The target was a BtpA/SgcQ family protein from the Terrabacteria group.

Target sequence: MSSLMEKHLETFGVPKPVIGCLHMQALPGTPYADDGMTLEEQIRRLKQDARVLQDAGFDALVFANEGDRPYLTPVGPETVASYVRIATEVASEIHVPFGCGVLIDPIATLAVAKAIGAKFVRTYVSGSFEGLFGSQKFNPGEIFRYQRRIGADDVRVYTYFEAHAGTCLDTRSSEEMLEAGVANMPIAGALFGGAHAGLPPEESHIVHLKERFPEVPIIIGSGGRVDNIGDLLPHADGVIVGTSIKRDGVLWNNVDANRAQAFIKAAKG

Starting minibinder sequence: ETKLARAMRLLIRIFNGFDDDDDDGDAAADEAELRAVLAEMTPREKGEFQVHAEMLEYMTPEQRERELAKYR

Predicted structure:
């Protein structure tokens, strides 16, 4: 019987995957959608990013739709359809493990993952949050039953326990919620960003989490930069990086090859 | 200078300092100071900071510099 850390290694092929984001432009029907941005152009742009990230040595890629702000739970069928169309075509050029996340909809995330052959997801599966995007409530009983119903049990679920642009209504610490989550949900591991936008988790927090939960993969979910990743990644089980490797550090721009290469060098060097 | 203004100034420096030729603003020192400011914030103040901070990812470096002028 494989442990979570063994399955983590099987999923990514390395113990500390460096994971690059494939950020979609705002999808049709969302508030910031650009009428001139066709699905074909989105596909072209993301294939370019996928190529740059793979050439730089990223171990895995993850699709995301940050452009669809303010986020819905649940998303409409038009969002799922556009997302699957883009990701399926881009995936033909991906030769490393890839995952997805449909912000902020774990059911849509699992449906997309099944449709495109994703190995993992990053998503919320538990907790209640209030904030900028309204009330966000995630029922793990419904989510994991859905996963089983669509035959997606082999998709590895990496999940957050921290609020996004809001407040968690559960007053327990994220560590306490992780402990309860591991005991009560079939998650693959946890994602930790900084407690605050733009910051990674503190190194000491990662060390503490791994001491308390040595069998649980802990992935740095945001805030990784060239100047900090060499100090953080030795203590973690992976990192997802997006904005800091984009041209000019702007989320909507394509991946910058030099920044991607520098990040890999800092993370692996 | 308010806690919000200081926190935003430090975060903008971290975002823009990443692109400096020499660097070197000390992103680690700025991050440490930012975390100290945030540790003194109430939940409401942190929520307000998070709303403002999320805008920065969508801005160019020039736009971030203009935002900096709002925070002495």
């Amino acid at each position: 019987m494989s442990s979570l850390m063994e399955k983590h290694l099987e999923t990514f092929g390395v113990p500390k995957p460096v994971i690059g984001c494939l950020h979609m432009q705002a999808l049709p029907g969302t508030p910031y959608a650009d009428d001139g941005m066709t699905l074909e152009e989105q596909i072209r742009r993301l294939k370019q990013d996928a190529r740059v990230l793979q050439d730089a040595g990223f171990d895995a890629l993850v699709f995301a739709n940050e452009g669809d702000r303010p986020y819905l739970t649940p998303v409409g069928p038009e969002t799922v359809a556009s997302y699957v169309r883009i990701a399926t075509e881009v995936a033909s050029e991906i030769h490393v493990p890839f995952g997805c996340g449909v912000l902020i909809d774990p059911i849509a995330t699992l449906a997309v993952a099944k449709a495109i052959g994703a190995k993992f997801v990053r998503t919320y599966v538990s907790g209640s949050f209030e904030g900028l995007f309204g009330s966000q409530k995630f029922n793990p009983g419904e989510i994991f039953r859905y996963q089983r119903r669509i035959g997606a049990d082999d998709v590895r679920v990496y999940t957050y326990f921290e609020a996004h642009a809001g407040t968690c209504l559960d007053t327990r610490s994220s560590e306490e919620m992780l402990e309860a989550g591991v005991a009560n949900m079939p998650i693959a591991g946890a994602l930790f960003g900084g407690a605050h936008a733009g910051l990674p988790p503190e190194e000491s927090h990662i060390v503490h989490l791994k001491e308390r939960f040595p069998e649980v993969p802990i992935i740095i979910g945001s805030g990784g930069r060239v100047d900090n990743i060499g100090d953080l990644l030795p203590h973690a089980d992976g990192v997802i990086v997006g904005t800091s490797i984009k041209r000019d550090g702007v989320l909507w721009n394509n991946v910058d090859a030099n920044r991607a290469q520098a990040f890999i060098k800092a993370a692996k060097g | 200078e308010t806690k919000l203004a200081r926190a935003m100034r430090l975060l903008i420096r971290i975002f823009n300092g990443f692109d400096d030729d020499d660097d070197d603003g000390d992103a680690a020192a700025d991050e440490a100071e930012l975390r100290a400011v945030l540790a003194e914030m109430t939940p409401r103040e942190k929520g307000e900071f998070q709303v403002h901070a999320e805008m920065l990812e969508y801005m160019t470096p020039e736009q971030r510099e203009r935002e900096l002028a709002k925070y002495r």

All structures and shifts in binding described here were computed, and none was checked by experiment.

The first variant combined F18→L, A27→S, L34→E and Q50→H in the binder, and the predicted verdict was unfavorable. In the starting design, which served as the reference, helix 1's F18 lay against target V226, S244 and R259, and helix 2's L34 against target L199. Shrinking the former and charging the latter may have weakened nonpolar packing, but the variant could not be placed reliably on the target.

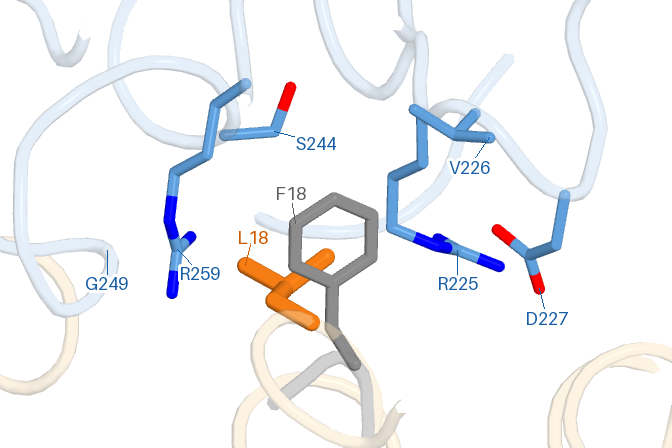
F18→L near target V226, S244 and R259, with the old side chain gray, the new one orange and target residues blue. Here and below, any dashes link polar atoms that lie close in one sampled model; only those that persist from model to model count as bonds in the text.

According to the model, F18→L with E31→Q and L34→V likely diminished binding. Glutamine lacks the charge with which E31, in helix 2, formed a salt bridge to target R225, and the other changes shortened hydrophobic side chains. The binding geometry was again uncertain.

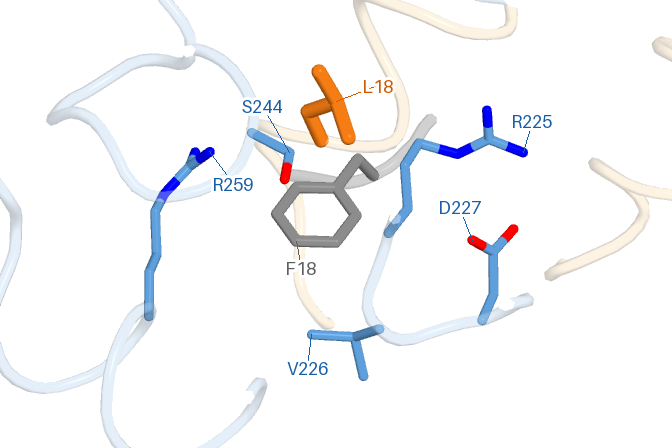
F18→L near target R225, V226, S244 and R259.

With R35→L, Q50→V and P61→Y, predicted affinity fell below the reference. Binder R35 had paired with target E202, Q50 in helix 3 had hydrogen-bonded to the target's A195 backbone, and P61 in helix 4 had touched target D248. Leucine and valine cannot make polar side-chain bonds, although no dependable complex emerged to test that explanation.

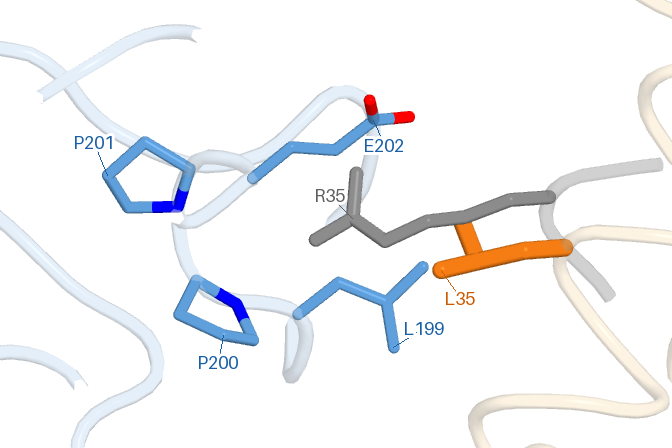
R35→L beside target L199, P200 and E202.

Q50→F alone left the binder likely on par with the reference. The ring traded the hydrogen bond to target A195 for packing against target H196, which binder L38 stopped touching. These effects may have canceled, and Q50 stayed.

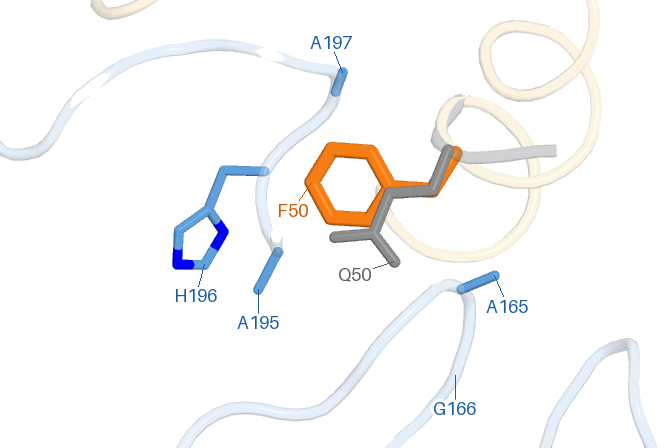
Q50→F near target A195, H196 and A197.

Following A27→P, F49→Y and H52→R, the target was expected to be bound better, and this variant became the reference. Proline in helix 2 settled against target D227, which alanine had only grazed. In helix 3, tyrosine, with its added hydroxyl, hydrogen-bonded to the target's A197 backbone, as binder Q50 now did too. Position 52 made no lasting contact before or after, and no change could be credited individually.

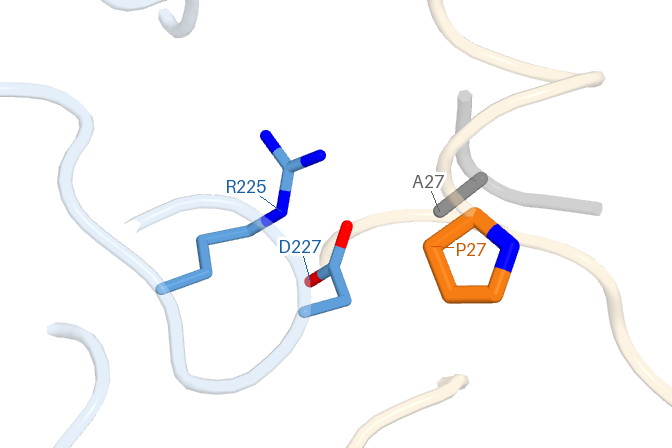
A27→P beside target R225 and D227.

For V51→I, in helix 3, predicted binding was essentially unchanged. Neither side chain consistently reached the target, so valine was kept.

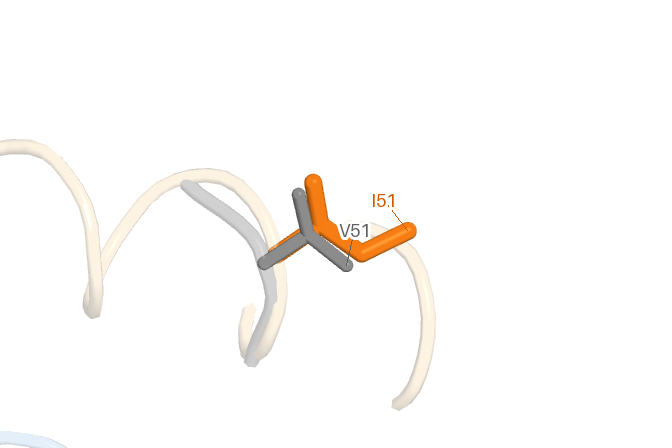
V51→I, with no target residue near enough to draw.

For D19→E, Q50→N and V51→I together, the computed verdict was neutral, and the reference stood. In helix 1, position 19 exchanged its salt bridge with target R259 for contact with target D248. The shorter amide at 50 preserved the hydrogen bond to the target's A197 backbone, and position 51 remained out of contact.

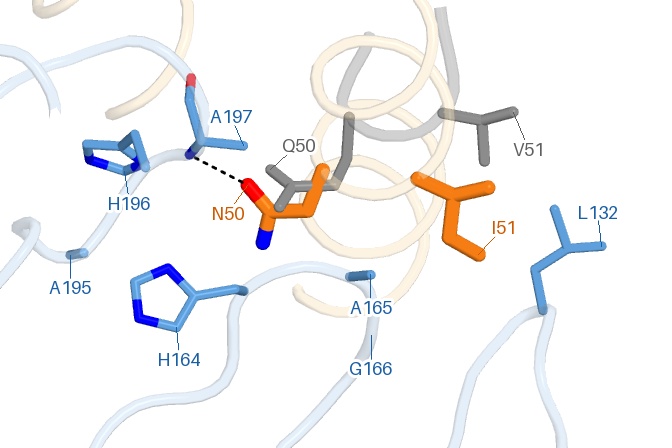
Q50→N and V51→I near target L132, A165 and A197.

The model suggested that F15→Q, L38→N, E57→H and Y58→Q weakened binding. In helix 3, Y58 had rested against target R69, L251 and W252 and hydrogen-bonded to target Y71. Glutamine bonded to R69 and W252 but gave up L251 and Y71. H57 lost glutamate's hydrogen bond to target T243, N38 only brushed target H196, and Q15 lost a marginal contact with target G198. The new polar bonds apparently did not repay these losses.

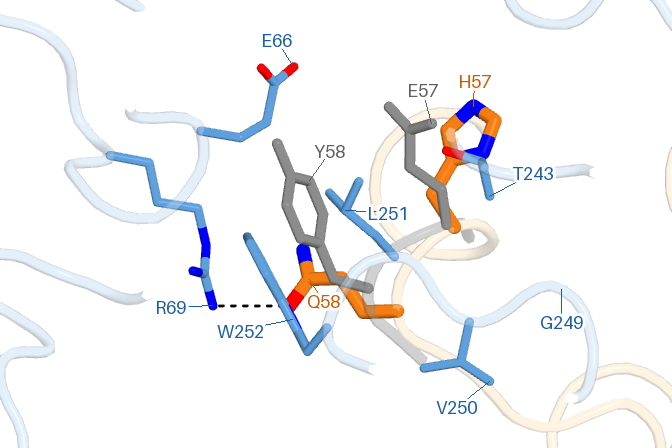
Y58→Q and E57→H near target R69, T243, L251 and W252.

With F15→Y, G47→H, Q50→N and A53→G, predicted affinity rose greatly, and the reference took on all four changes. In helix 3, histidine supplied a side chain where glycine had none, meeting target G166 and hydrogen-bonding to target T167. N50 bonded to the target backbone at G166, A195 and A197, a good use of an amide that both donates and accepts hydrogen bonds. Y15 and G53 touched the target only lightly, while binder V51 and E54 gained contact with target L132. Since Q50→N had appeared in a neutral variant, its richer bonding here may have depended on its new neighbors.

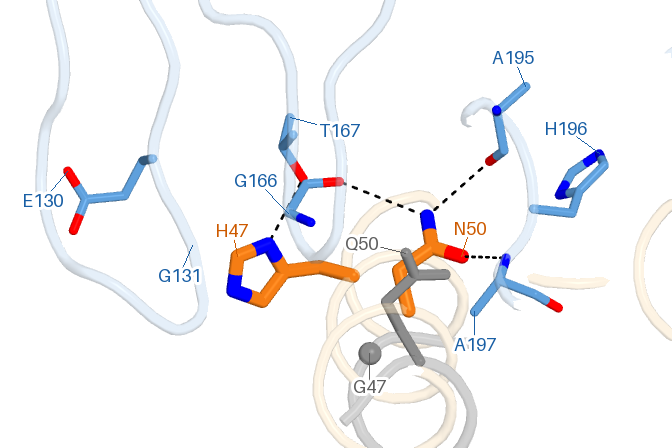
Q50→N and G47→H among target G166, T167, A195 and A197.

I14→K, D19→P and E31→S gave a binder likely looser than the reference. Serine lost the salt bridge to target R225 and most of the contact with target L199. K14 still touched R225 but set a positive charge beside it, and proline, out of contact itself, may have disturbed helix 1.

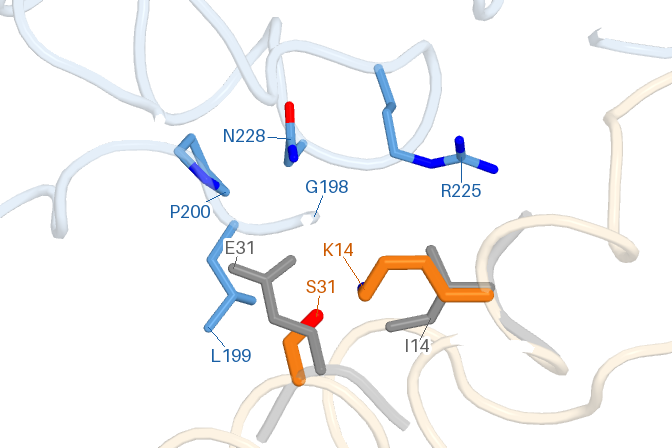
I14→K and E31→S near target L199 and R225.

After D20→E, P27→V and E54→M, the target was expected to be bound about as well as before, so none was adopted. Methionine in helix 3 kept glutamate's contacts with target L132 and A165 and added H164, whereas valine loosened the contact with target D227. Loop position 20 had no stable partner either way.

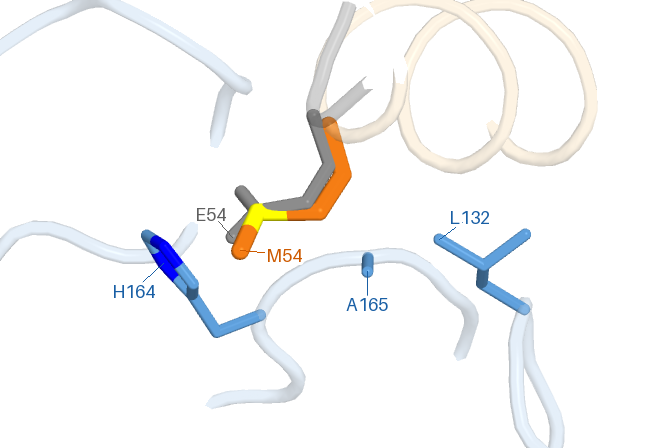
E54→M beside target L132, H164 and A165.

For L38→A, Y49→F and G53→A, predicted binding deteriorated. Without its hydroxyl, residue 49 lost the hydrogen bond to target A197 and barely reached target H196, and binder N50 lost its bond to target A195. A38 still touched H196, and A53 only skimmed A197. The thinner hydrogen bonding to this loop was a plausible cause.

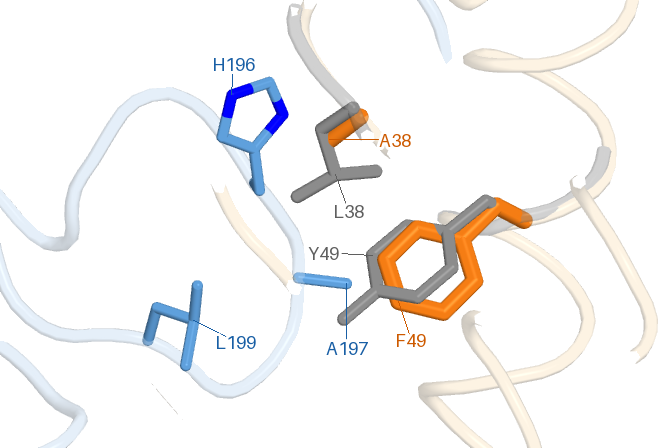
Y49→F and L38→A near target H196 and A197.

For N16→R with V51→I, the computed verdict was favorable, and both entered the reference. Isoleucine kept valine's contact with target L132 and extended to G131. Position 16, in helix 1, had no persistent target contact as either residue.

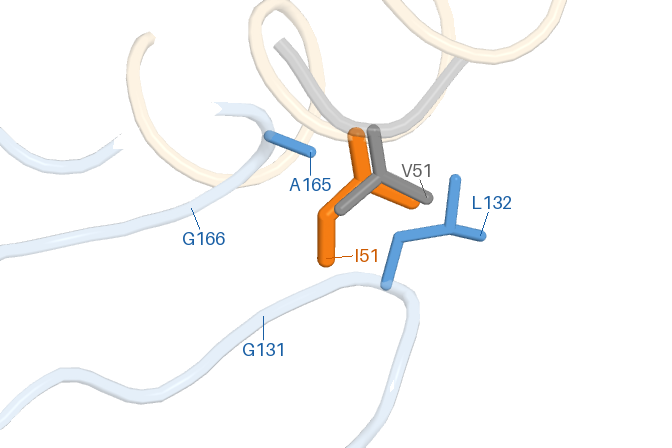
V51→I beside target G131 and L132.

By the model's account, the reversal I51→V likely had no effect on binding, and I51 was kept. Valine reached target G131 and L132 as well. This pointed toward R16 as the source of the preceding gain, although the contacts did not explain how.

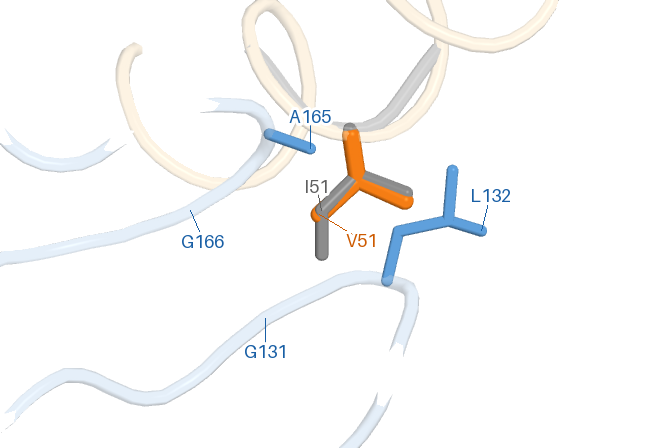
I51→V beside target G131 and L132.

With D19→E alone, predicted affinity improved, and the change was carried forward. Aspartate had by now only grazed target R259, while the longer glutamate lay against target D248. Binder D21 gained a salt bridge to R259, and F18 a backbone hydrogen bond to target G249. As neighboring acids hardly attract, the benefit probably came from this local rearrangement. The same change had belonged to a neutral variant earlier, so context may have mattered.

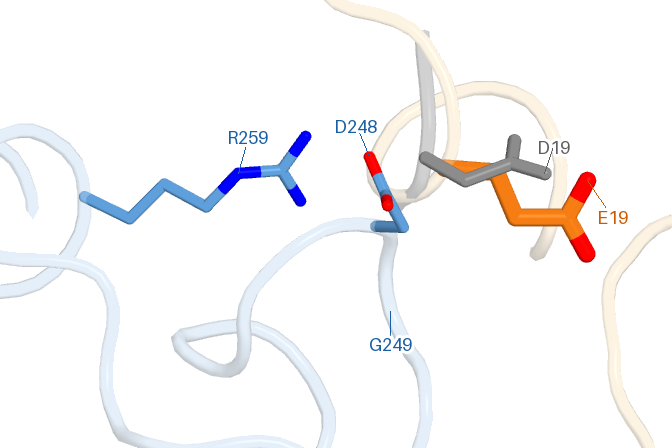
D19→E near target D248, G249 and R259.

H47→G left the binder likely looser than the reference. Glycine gave up the contacts with target E130, G166 and T167, including the hydrogen bond to T167, and binder N50 lost its hold on target A165 and G166. This isolated change showed that histidine contributed in the model, perhaps partly by supporting N50.

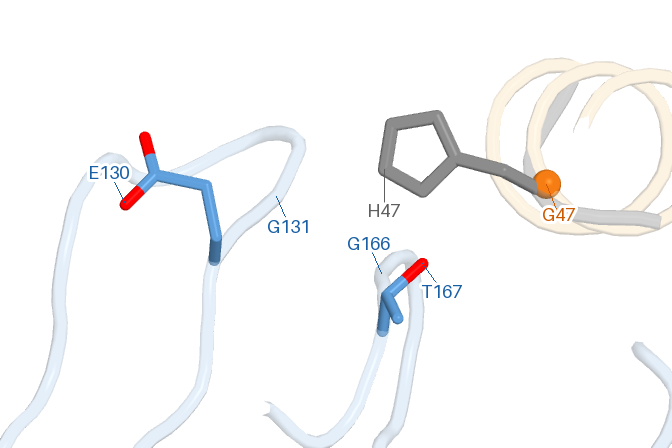
H47→G near target E130, G166 and T167.

Following F18→K, E19→A and Y49→V, the target was expected to be bound far worse. Lysine lost the ring's packing against target R225 and S244 and the backbone bond to G249, and brought positive charge near target arginines. Alanine no longer reached target D248, and valine lost contact with target A197. Two regions of the interface suffered at once, so their shares could not be separated.

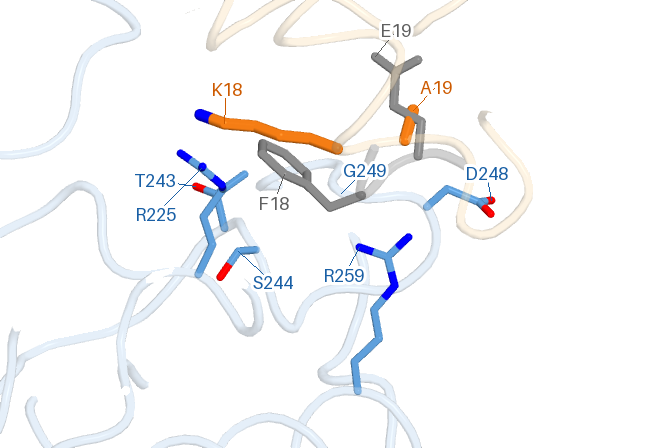
F18→K and E19→A near target R225, S244, D248 and R259.

The best design was therefore the reference established by D19→E, predicted to bind far better than the start: ETKLARAMRLLIRIYRGFEDDDDDGDPAADEAELRAVLAEMTPREKHEYNIRGEMLEYMTPEQRERELAKYR

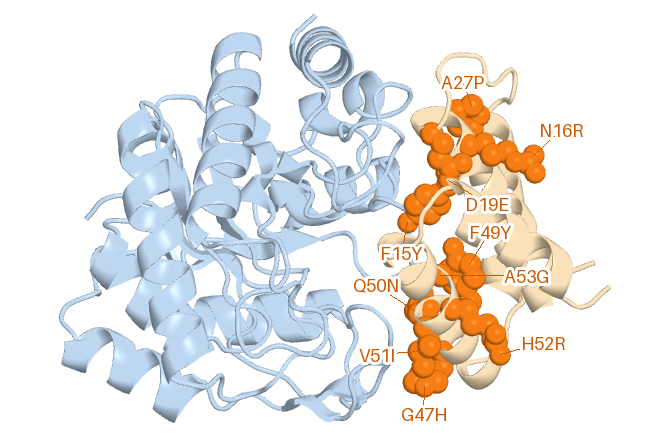
The final complex, with the target pale blue, the binder pale orange and side chains that differ from the start as orange spheres.

The predictions favored a binder whose helix 3 hydrogen-bonded to the target's loops: histidine at 47 for T167, tyrosine at 49 for the A197 backbone, and asparagine at 50 for the backbone of G166, A195 and A197. Further along, either valine or isoleucine at 51 suited target L132, E57 bonded to target T243, and aromatic Y58 covered target R69, L251 and W252.

In helices 1 and 2, the favored design kept hydrophobic I14 and F18 against target R225, acidic E31 paired with that arginine, L34 and R35 against target L199, and L38 against target H196. Glutamate was preferred at 19, with D21 meeting target R259, and arginine at 16 seemed helpful for unexplained reasons.

The predictions argued most directly against removing the side chain at 47. They also disfavored variants that replaced F18 or Y58, neutralized E31, removed the hydroxyl at 49, shrank L34 or L38, or put lysine near target R225, although each of these changes was tried only in combination with others.